The target is a HEPN domain-containing protein from Campylobacter concisus.

Target sequence: MKEEELKKFHKDIFELNNAIKELSANPDSKPETINYLTKFIVLQMSGYIDKYIIYLISEFCDRKLETEEAKKFISSHTEKLTNMKSENIKSLFKKFNANWIKNISEHQWISLDEIVKTRHNVAHCKDTDIRLADYMDHFEKTVHTLKIIKNNMI

Starting minibinder: DDDDDDDDRDRRRDARRYDASTEGYRRSLRKAIRLLRERKNSDDSEYTATADELIQRLQEELSD

Folding the sequences together gives this model.
């Protein structure tokens, strides 16, 4: 995924947040509709994490690898990454360079894991009470964490 | 939210417009449908099925 596509994905998540807030503020709103949309935005947040990780590896390979065979090999092993929680992300990046995940606090990893855990609960049809503002906060912390990793990879 | 004076003024302006909350709500529903459709084309089949179900529910609300 290209960087511009990730920027659009991030913007779309914020636009969906605004749409949910507008719907919630309207006296005609149906709580069930708001609940479904809130579950969906958490799925989008988890998908963003996965695609950002794939982007970071792809961008590194484009900068540092000279052969198309090597790029293709790494791409084939990373292009289908899904449900990336903190342990998966740490394990993956340590295989490349443990310094890439330096300067990330435990609270930052916990915020990422809240999104991925809730995505799992939503996907398994568990009755989960999701507060949109809490998950937007988790998401912004997670976006910041992903940018720290990007900067460490320079 | 509760502490924002600008929110109070915006609500009053919207209340003074006849085509008000119902038409505003329908515009917000159509915006949500557009956003869901744009993300439906992801390669994750779990997103596609969830997005389709939500779009159908929102379209049913618009038909009311």
């Amino acid at each position: 995924m290209k960087e511009e596509e990730l920027k659009k994905f991030h913007k779309d998540i914020f636009e969906l947040n605004n749409a949910i807030k507008e719907l919630s503020a309207n006296p005609d709103s149906k709580p069930e509709t708001i609940n479904y949309l809130t579950k969906f935005i958490v799925l989008q947040m988890s998908g963003y994490i996965d695609k950002y990780i794939i982007y970071l590896i792809s961008e590194f390979c484009d900068r540092k690898l000279e052969t198309e065979e090597a790029k293709k090999f790494i791409s084939s092993h990373t292009e289908k990454l899904t449900n990336m929680k903190s342990e998966n992300i740490k394990s993956l990046f340590k295989k490349f360079n443990a310094n890439w995940i330096k300067n990330i606090s435990e609270h930052q990893w916990i915020s990422l894991d809240e999104i991925v855990k809730t995505r799992h609960n939503v996907a398994h049809c568990k009755d989960t009470d999701i507060r949109l503002a809490d998950y937007m906060d988790h998401f912004e912390k997670t976006v910041h964490t992903l940018k720290i990793i990007k900067n460490n990879m320079i | 939210d509760d502490d924002d004076d600008d929110d109070d003024r915006d609500r009053r302006r919207d209340a003074r417009r006849y085509d008000a909350s119902t038409e505003g709500y329908r515009r917000s529903l159509r915006k949500a449908i557009r956003l869901l459709r744009e993300r439906k084309n992801s390669d994750d089949s779990e997103y596609t099925a969830t997005a389709d179900e939500l779009i159908q529910r929102l379209q049913e609300e618009l038909s009311d």

All structures and binding effects here are model predictions, and experiments could show something different.

The L35->K variant looks like a worse binder in the predictions than the starting design, which is the initial reference. L35, in the binder's first helix, packs against target E15 and L16. With lysine there, the model cannot place the binder with confidence. The site probably needs a nonpolar side chain, despite the acidic neighbor.

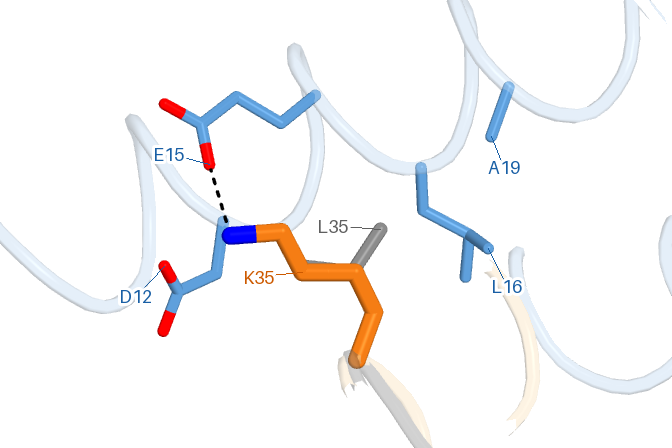
L35->K near target D12, E15, L16 and A19, with the old side chain gray, the new one orange and target residues blue. In every panel, a dashed line is a polar contact in that particular model; the text counts only contacts that most of the models share.

With Y47->F, predicted binding stays about level with the reference. Y47, in the loop between the binder's helices, rests on target L43. Phenylalanine keeps that contact and also lies against target R119, so the hydroxyl appears dispensable. The reference keeps tyrosine.

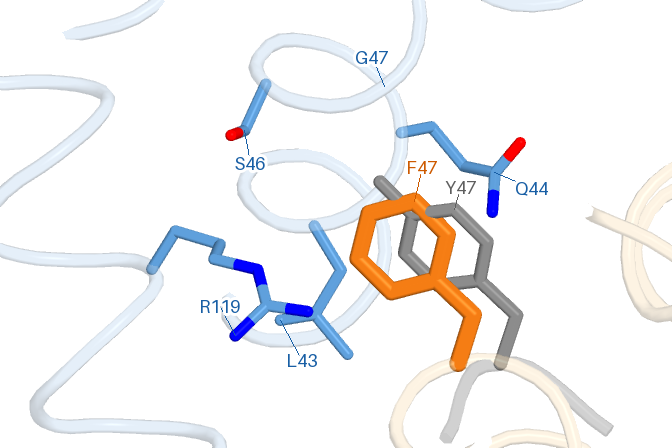
Y47->F beside target L43, Q44 and R119.

The mutation L36->Y is predicted to destabilize the complex and is dropped. L36 on the first helix packs against target F40, whereas the tyrosine variant yields no reliable binding arrangement. A larger ring with a polar tip may fit poorly in this hydrophobic spot.

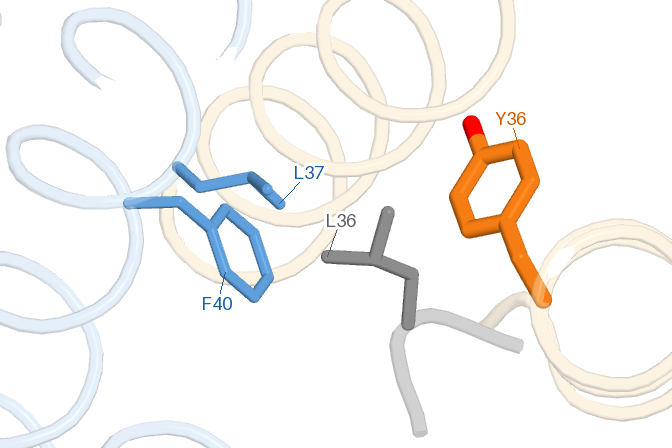
L36->Y, overlaid on the earlier design's pose, with target L37 and F40.

As a result of Y25->H, predicted affinity increases, and this variant becomes the reference. Y25 on the first helix lies against target L23 and the loop residues N26, D28 and S29. Histidine gives up L23, keeps the loop contacts and hydrogen bonds to S29. A smaller polar side chain plausibly suits this polar loop. Elsewhere, binder L36 gains packing on target L37, while binder D44 loses its salt bridge to target R119.

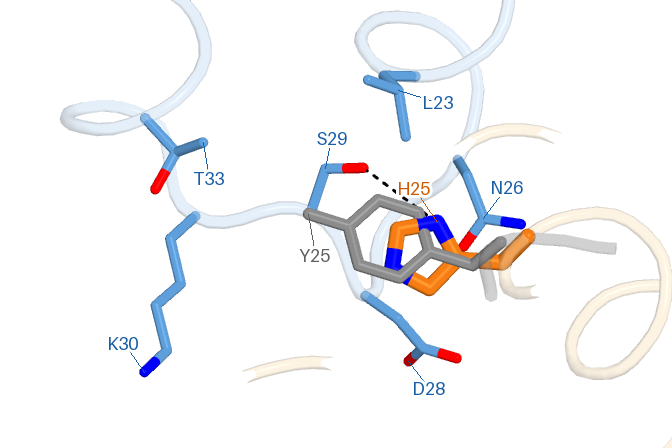
Y25->H among target L23, N26, D28 and S29.

In the model, D44->Y is a large gain for binding, and it is carried forward. D44, in the binder's loop, has no lasting target contact in the reference. Tyrosine reaches target F9 and K51, so the gain likely comes from laying a ring against an aromatic side chain and the hydrocarbon stretch of a lysine. On the second helix, binder T50 and E53 also pick up contacts with target Y36.

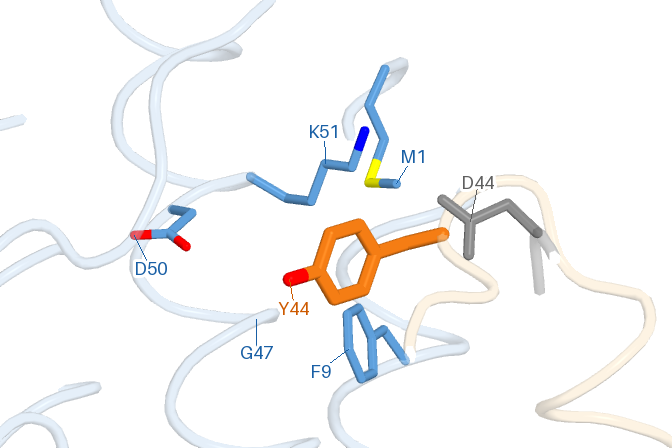
D44->Y near target M1, F9 and K51, with the old binder overlaid on the new pose.

The variant combining H25->N, S28->T and T50->I is predicted to bind far worse than the reference. Binder N25 hydrogen bonds to target S29 but packs only on N26. T28 keeps serine's contacts with target E22 and L23 and adds A19. On the second helix, I50 leaves target Y36 and F40 for L43. Leaving that aromatic surface could be costly, but the mutations are not separated here, and none is kept.

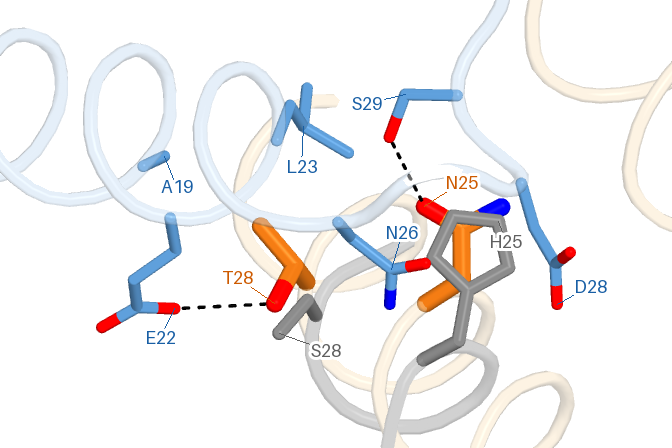
H25->N and S28->T with target A19, E22, L23, N26, D28 and S29.

With D43->Y, E46->D and R57->Q together, predicted binding deteriorates sharply, so the reference stands. In the binder's loop, Y43 removes a charge that sat near the like-charged target E5 but only grazes target L43 and R119, and D46 loses glutamate's faint contact with target Q44. On the second helix, Q57 trades packing on target Y36 for a brush with T33. Binder T50 also comes off target F40. Weaker coverage of the aromatic residues may explain the drop, though no single mutation can be blamed.

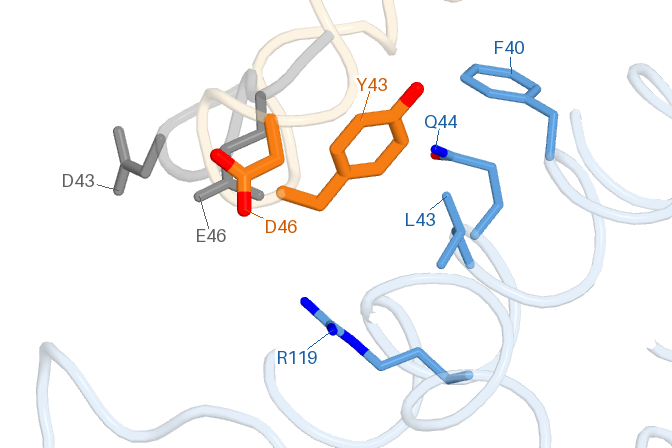
D43->Y and E46->D near target L43, Q44 and R119, with the old binder overlaid on the new pose.

Combining L35->V, E53->D and L54->F is predicted to destabilize the complex greatly, and the set is discarded. Binder V35 still meets target E15 and L16 and adds D12. On the second helix, the shorter D53 loses glutamate's hydrogen bond and packing with target Y36, while F54 keeps target Y36 and F40 but loses L37. Binder Y44 also leaves target F9. These losses suggest a poorer fit across the interface, with each mutation's share unknown.

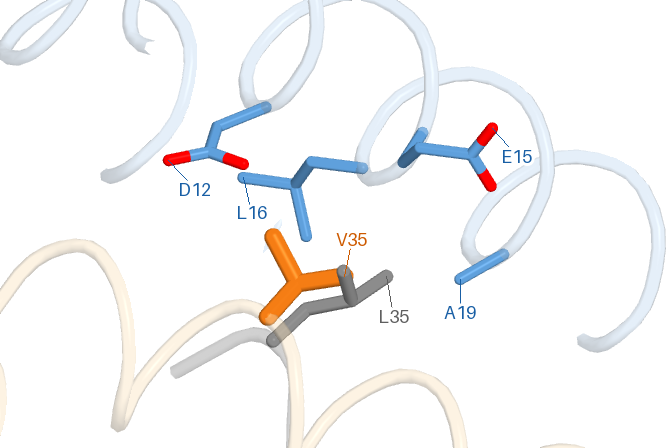
L35->V beside target D12, E15, L16 and A19.

As a result of A32->L, R39->M and E53->F, modelled affinity increases, and all three enter the reference. On the first helix, A32 hardly reaches target A19 and L23, whereas leucine packs on both and on L37. M39 gives up arginine's salt bridge to target D12, hydrogen bond to Q44 and contact with F9, and packs on D12, L16 and Q44. Binder F53 stays against target Y36 without glutamate's hydrogen bond, and binder Y44 now hydrogen bonds to target D12. Added nonpolar contact seems to outweigh the lost polar bonds, but the credit belongs to the set.

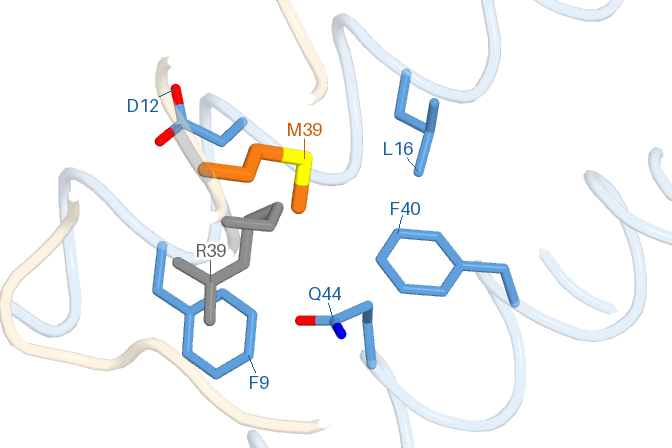
R39->M with target F9, D12, L16, F40 and Q44.

On its own, H25->N makes no real difference to predicted binding, and histidine stays. Asparagine packs on target N26 and D28 but not S29, while binder S21 and T22 gain hydrogen bonds to the same target loop. Either polar side chain seems adequate. This hints that the earlier drop involving H25->N owed more to S28->T, T50->I or the combination, although the reference has since changed.

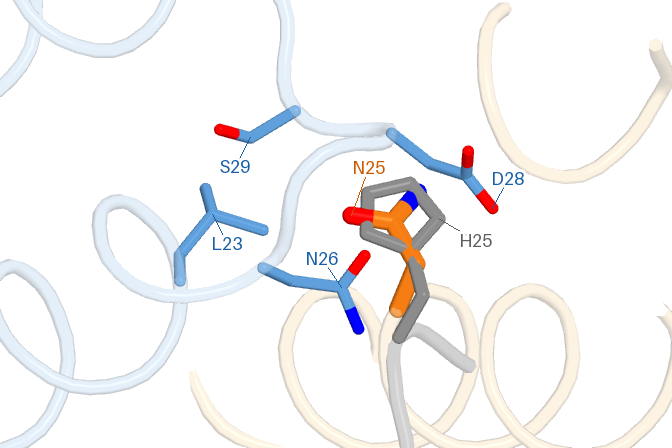
H25->N near target L23, N26, D28 and S29.

The S42->L variant looks like a worse binder than the reference in the model and is set aside. S42 in the binder's loop makes no stable target contact, and leucine only skims target K8 and D12. Nearby, binder D43 leaves target E5 and binder Y44 loses its packing on target K51. The leucine may disturb the loop while burying little of its own surface.

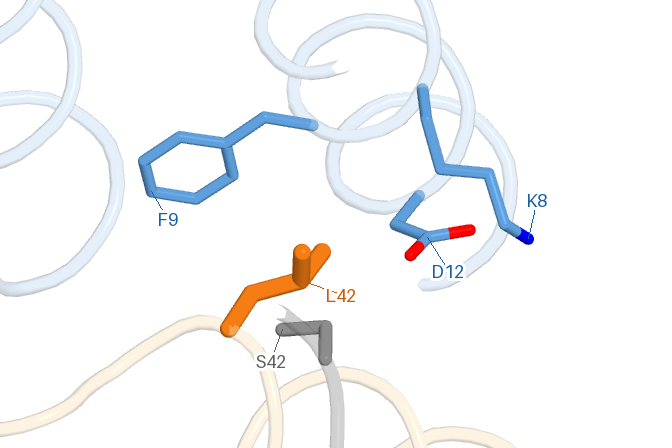
S42->L near target K8, F9 and D12.

With L32->Y, L36->Q and M39->Q, all on the first helix, predicted binding falls far below the reference. Y32 keeps leucine's contacts and adds target L16 and I20. Q36 still lies on target F40, and Q39 hydrogen bonds to the backbone of target D12 but loses Q44. On the second helix, binder F53, R57 and E61 lose packing on target Y36, T33 and K30, respectively. Extra bulk and polar groups in a hydrophobic patch may together push that helix away. None of the mutations is retained.

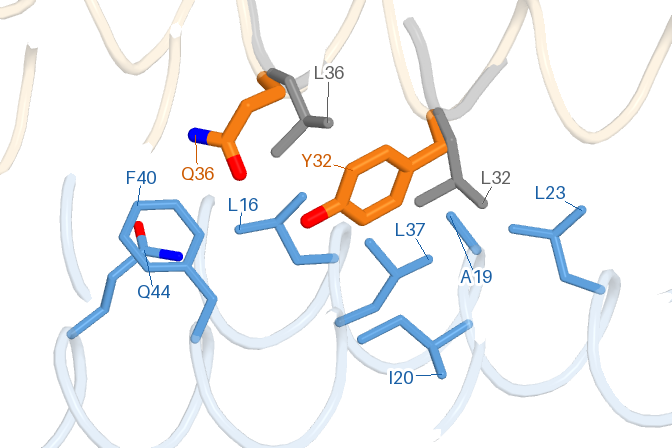
L32->Y and L36->Q with target L16, A19, I20, L23, L37 and F40.

The mutation D10->E leaves the predicted stability of the complex essentially unchanged and is not adopted. Neither side chain, early in the binder's first helix, holds any contact with the target. Little effect is expected from exchanging one acid for another away from the interface.

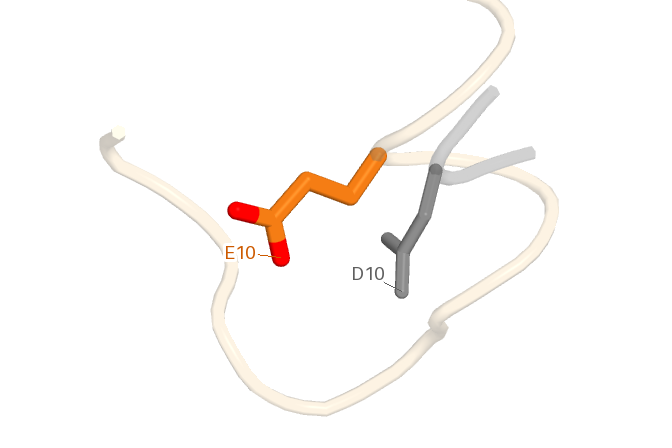
D10->E, with the old binder overlaid on the new pose and no target residue close enough to draw.

After L35->I, predicted affinity holds, and the reference keeps leucine. Isoleucine loses contact with target E15 but still packs on target L16. Taken with the poorer lysine variant, this suggests that nonpolar contact with L16 is what matters at this binder position.

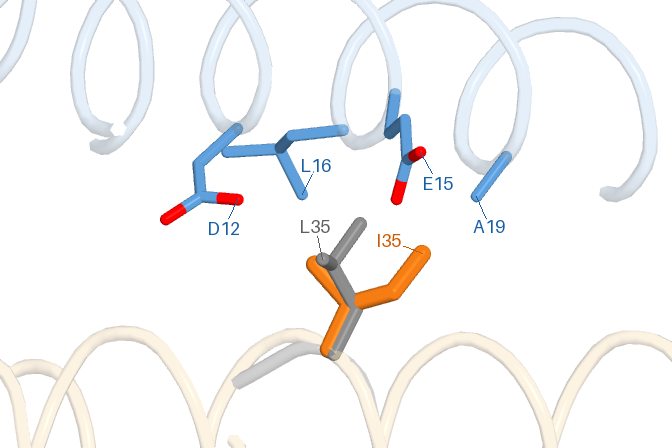
L35->I beside target D12, E15, L16 and A19.

Taken alone, R57->Q is neutral for predicted binding, and arginine remains. In this reference, binder R57 forms a salt bridge with target E32, hydrogen bonds to target T33 and packs on T33 and Y36. Glutamine keeps none of this, and binder D64 loses its salt bridge to target K30. The contacts do not explain the unchanged outcome, though polar bonds exposed to water often contribute little.

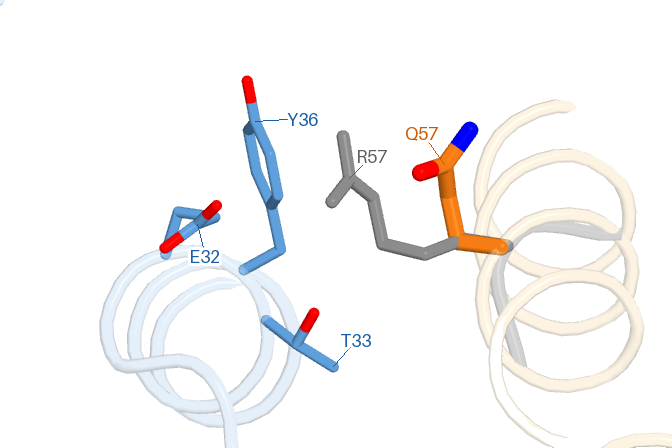
R57->Q with target E32, T33 and Y36.

The K31->F variant is predicted to bind about as well as the reference and is not taken up. K31 on the first helix packs on target A19 and forms a salt bridge with target E22. Phenylalanine keeps only the packing, so either the salt bridge adds little or the ring compensates for it.

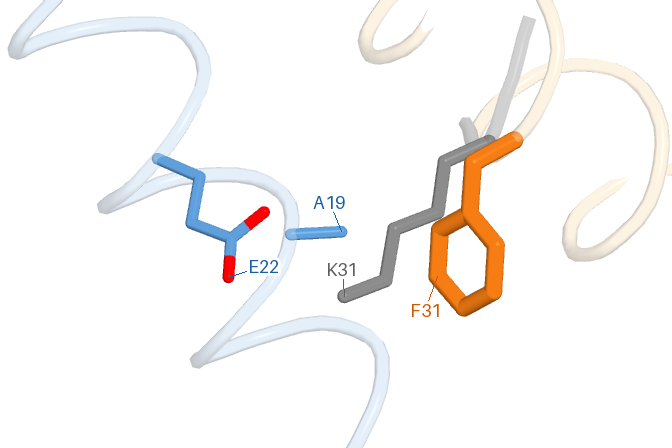
K31->F beside target A19 and E22.

The best design overall carries Y25->H, A32->L, R39->M, D44->Y and E53->F. It is predicted to bind far better than the starting design, with a confidently modelled interface.

Final sequence: DDDDDDDDRDRRRDARRYDASTEGHRRSLRKLIRLLREMKNSDYSEYTATADFLIQRLQEELSD

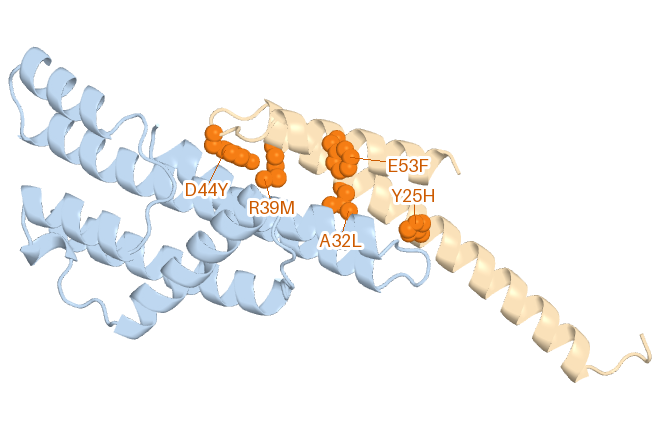
The final complex, with the target pale blue, the binder pale orange and the side chains that differ from the start as orange spheres.

For this target, the predictions favor nonpolar coverage of the helical surface formed by L16, A19, L23, Y36, L37 and F40. The binder's first helix supplies it with L29, L32, leucine or isoleucine at 35, L36 and M39, and its second with T50, A51, F53 and L54. Support for L32, M39 and F53 applies to them as a group.

In the binder's loop, the predictions strongly favor tyrosine at 44, against target F9 and K51, and accept tyrosine or phenylalanine at 47, against target L43. Binder position 25 suits a modest polar side chain, histidine or asparagine, facing the target loop around N26. The salt bridges from binder K31 and R57 each appear replaceable.

The predictions disfavor lysine at binder position 35, tyrosine at 36 and leucine at 42. They also argue against combinations that bring polar groups into the hydrophobic patch or loosen the second helix from target Y36 and F40, even when new contacts form elsewhere.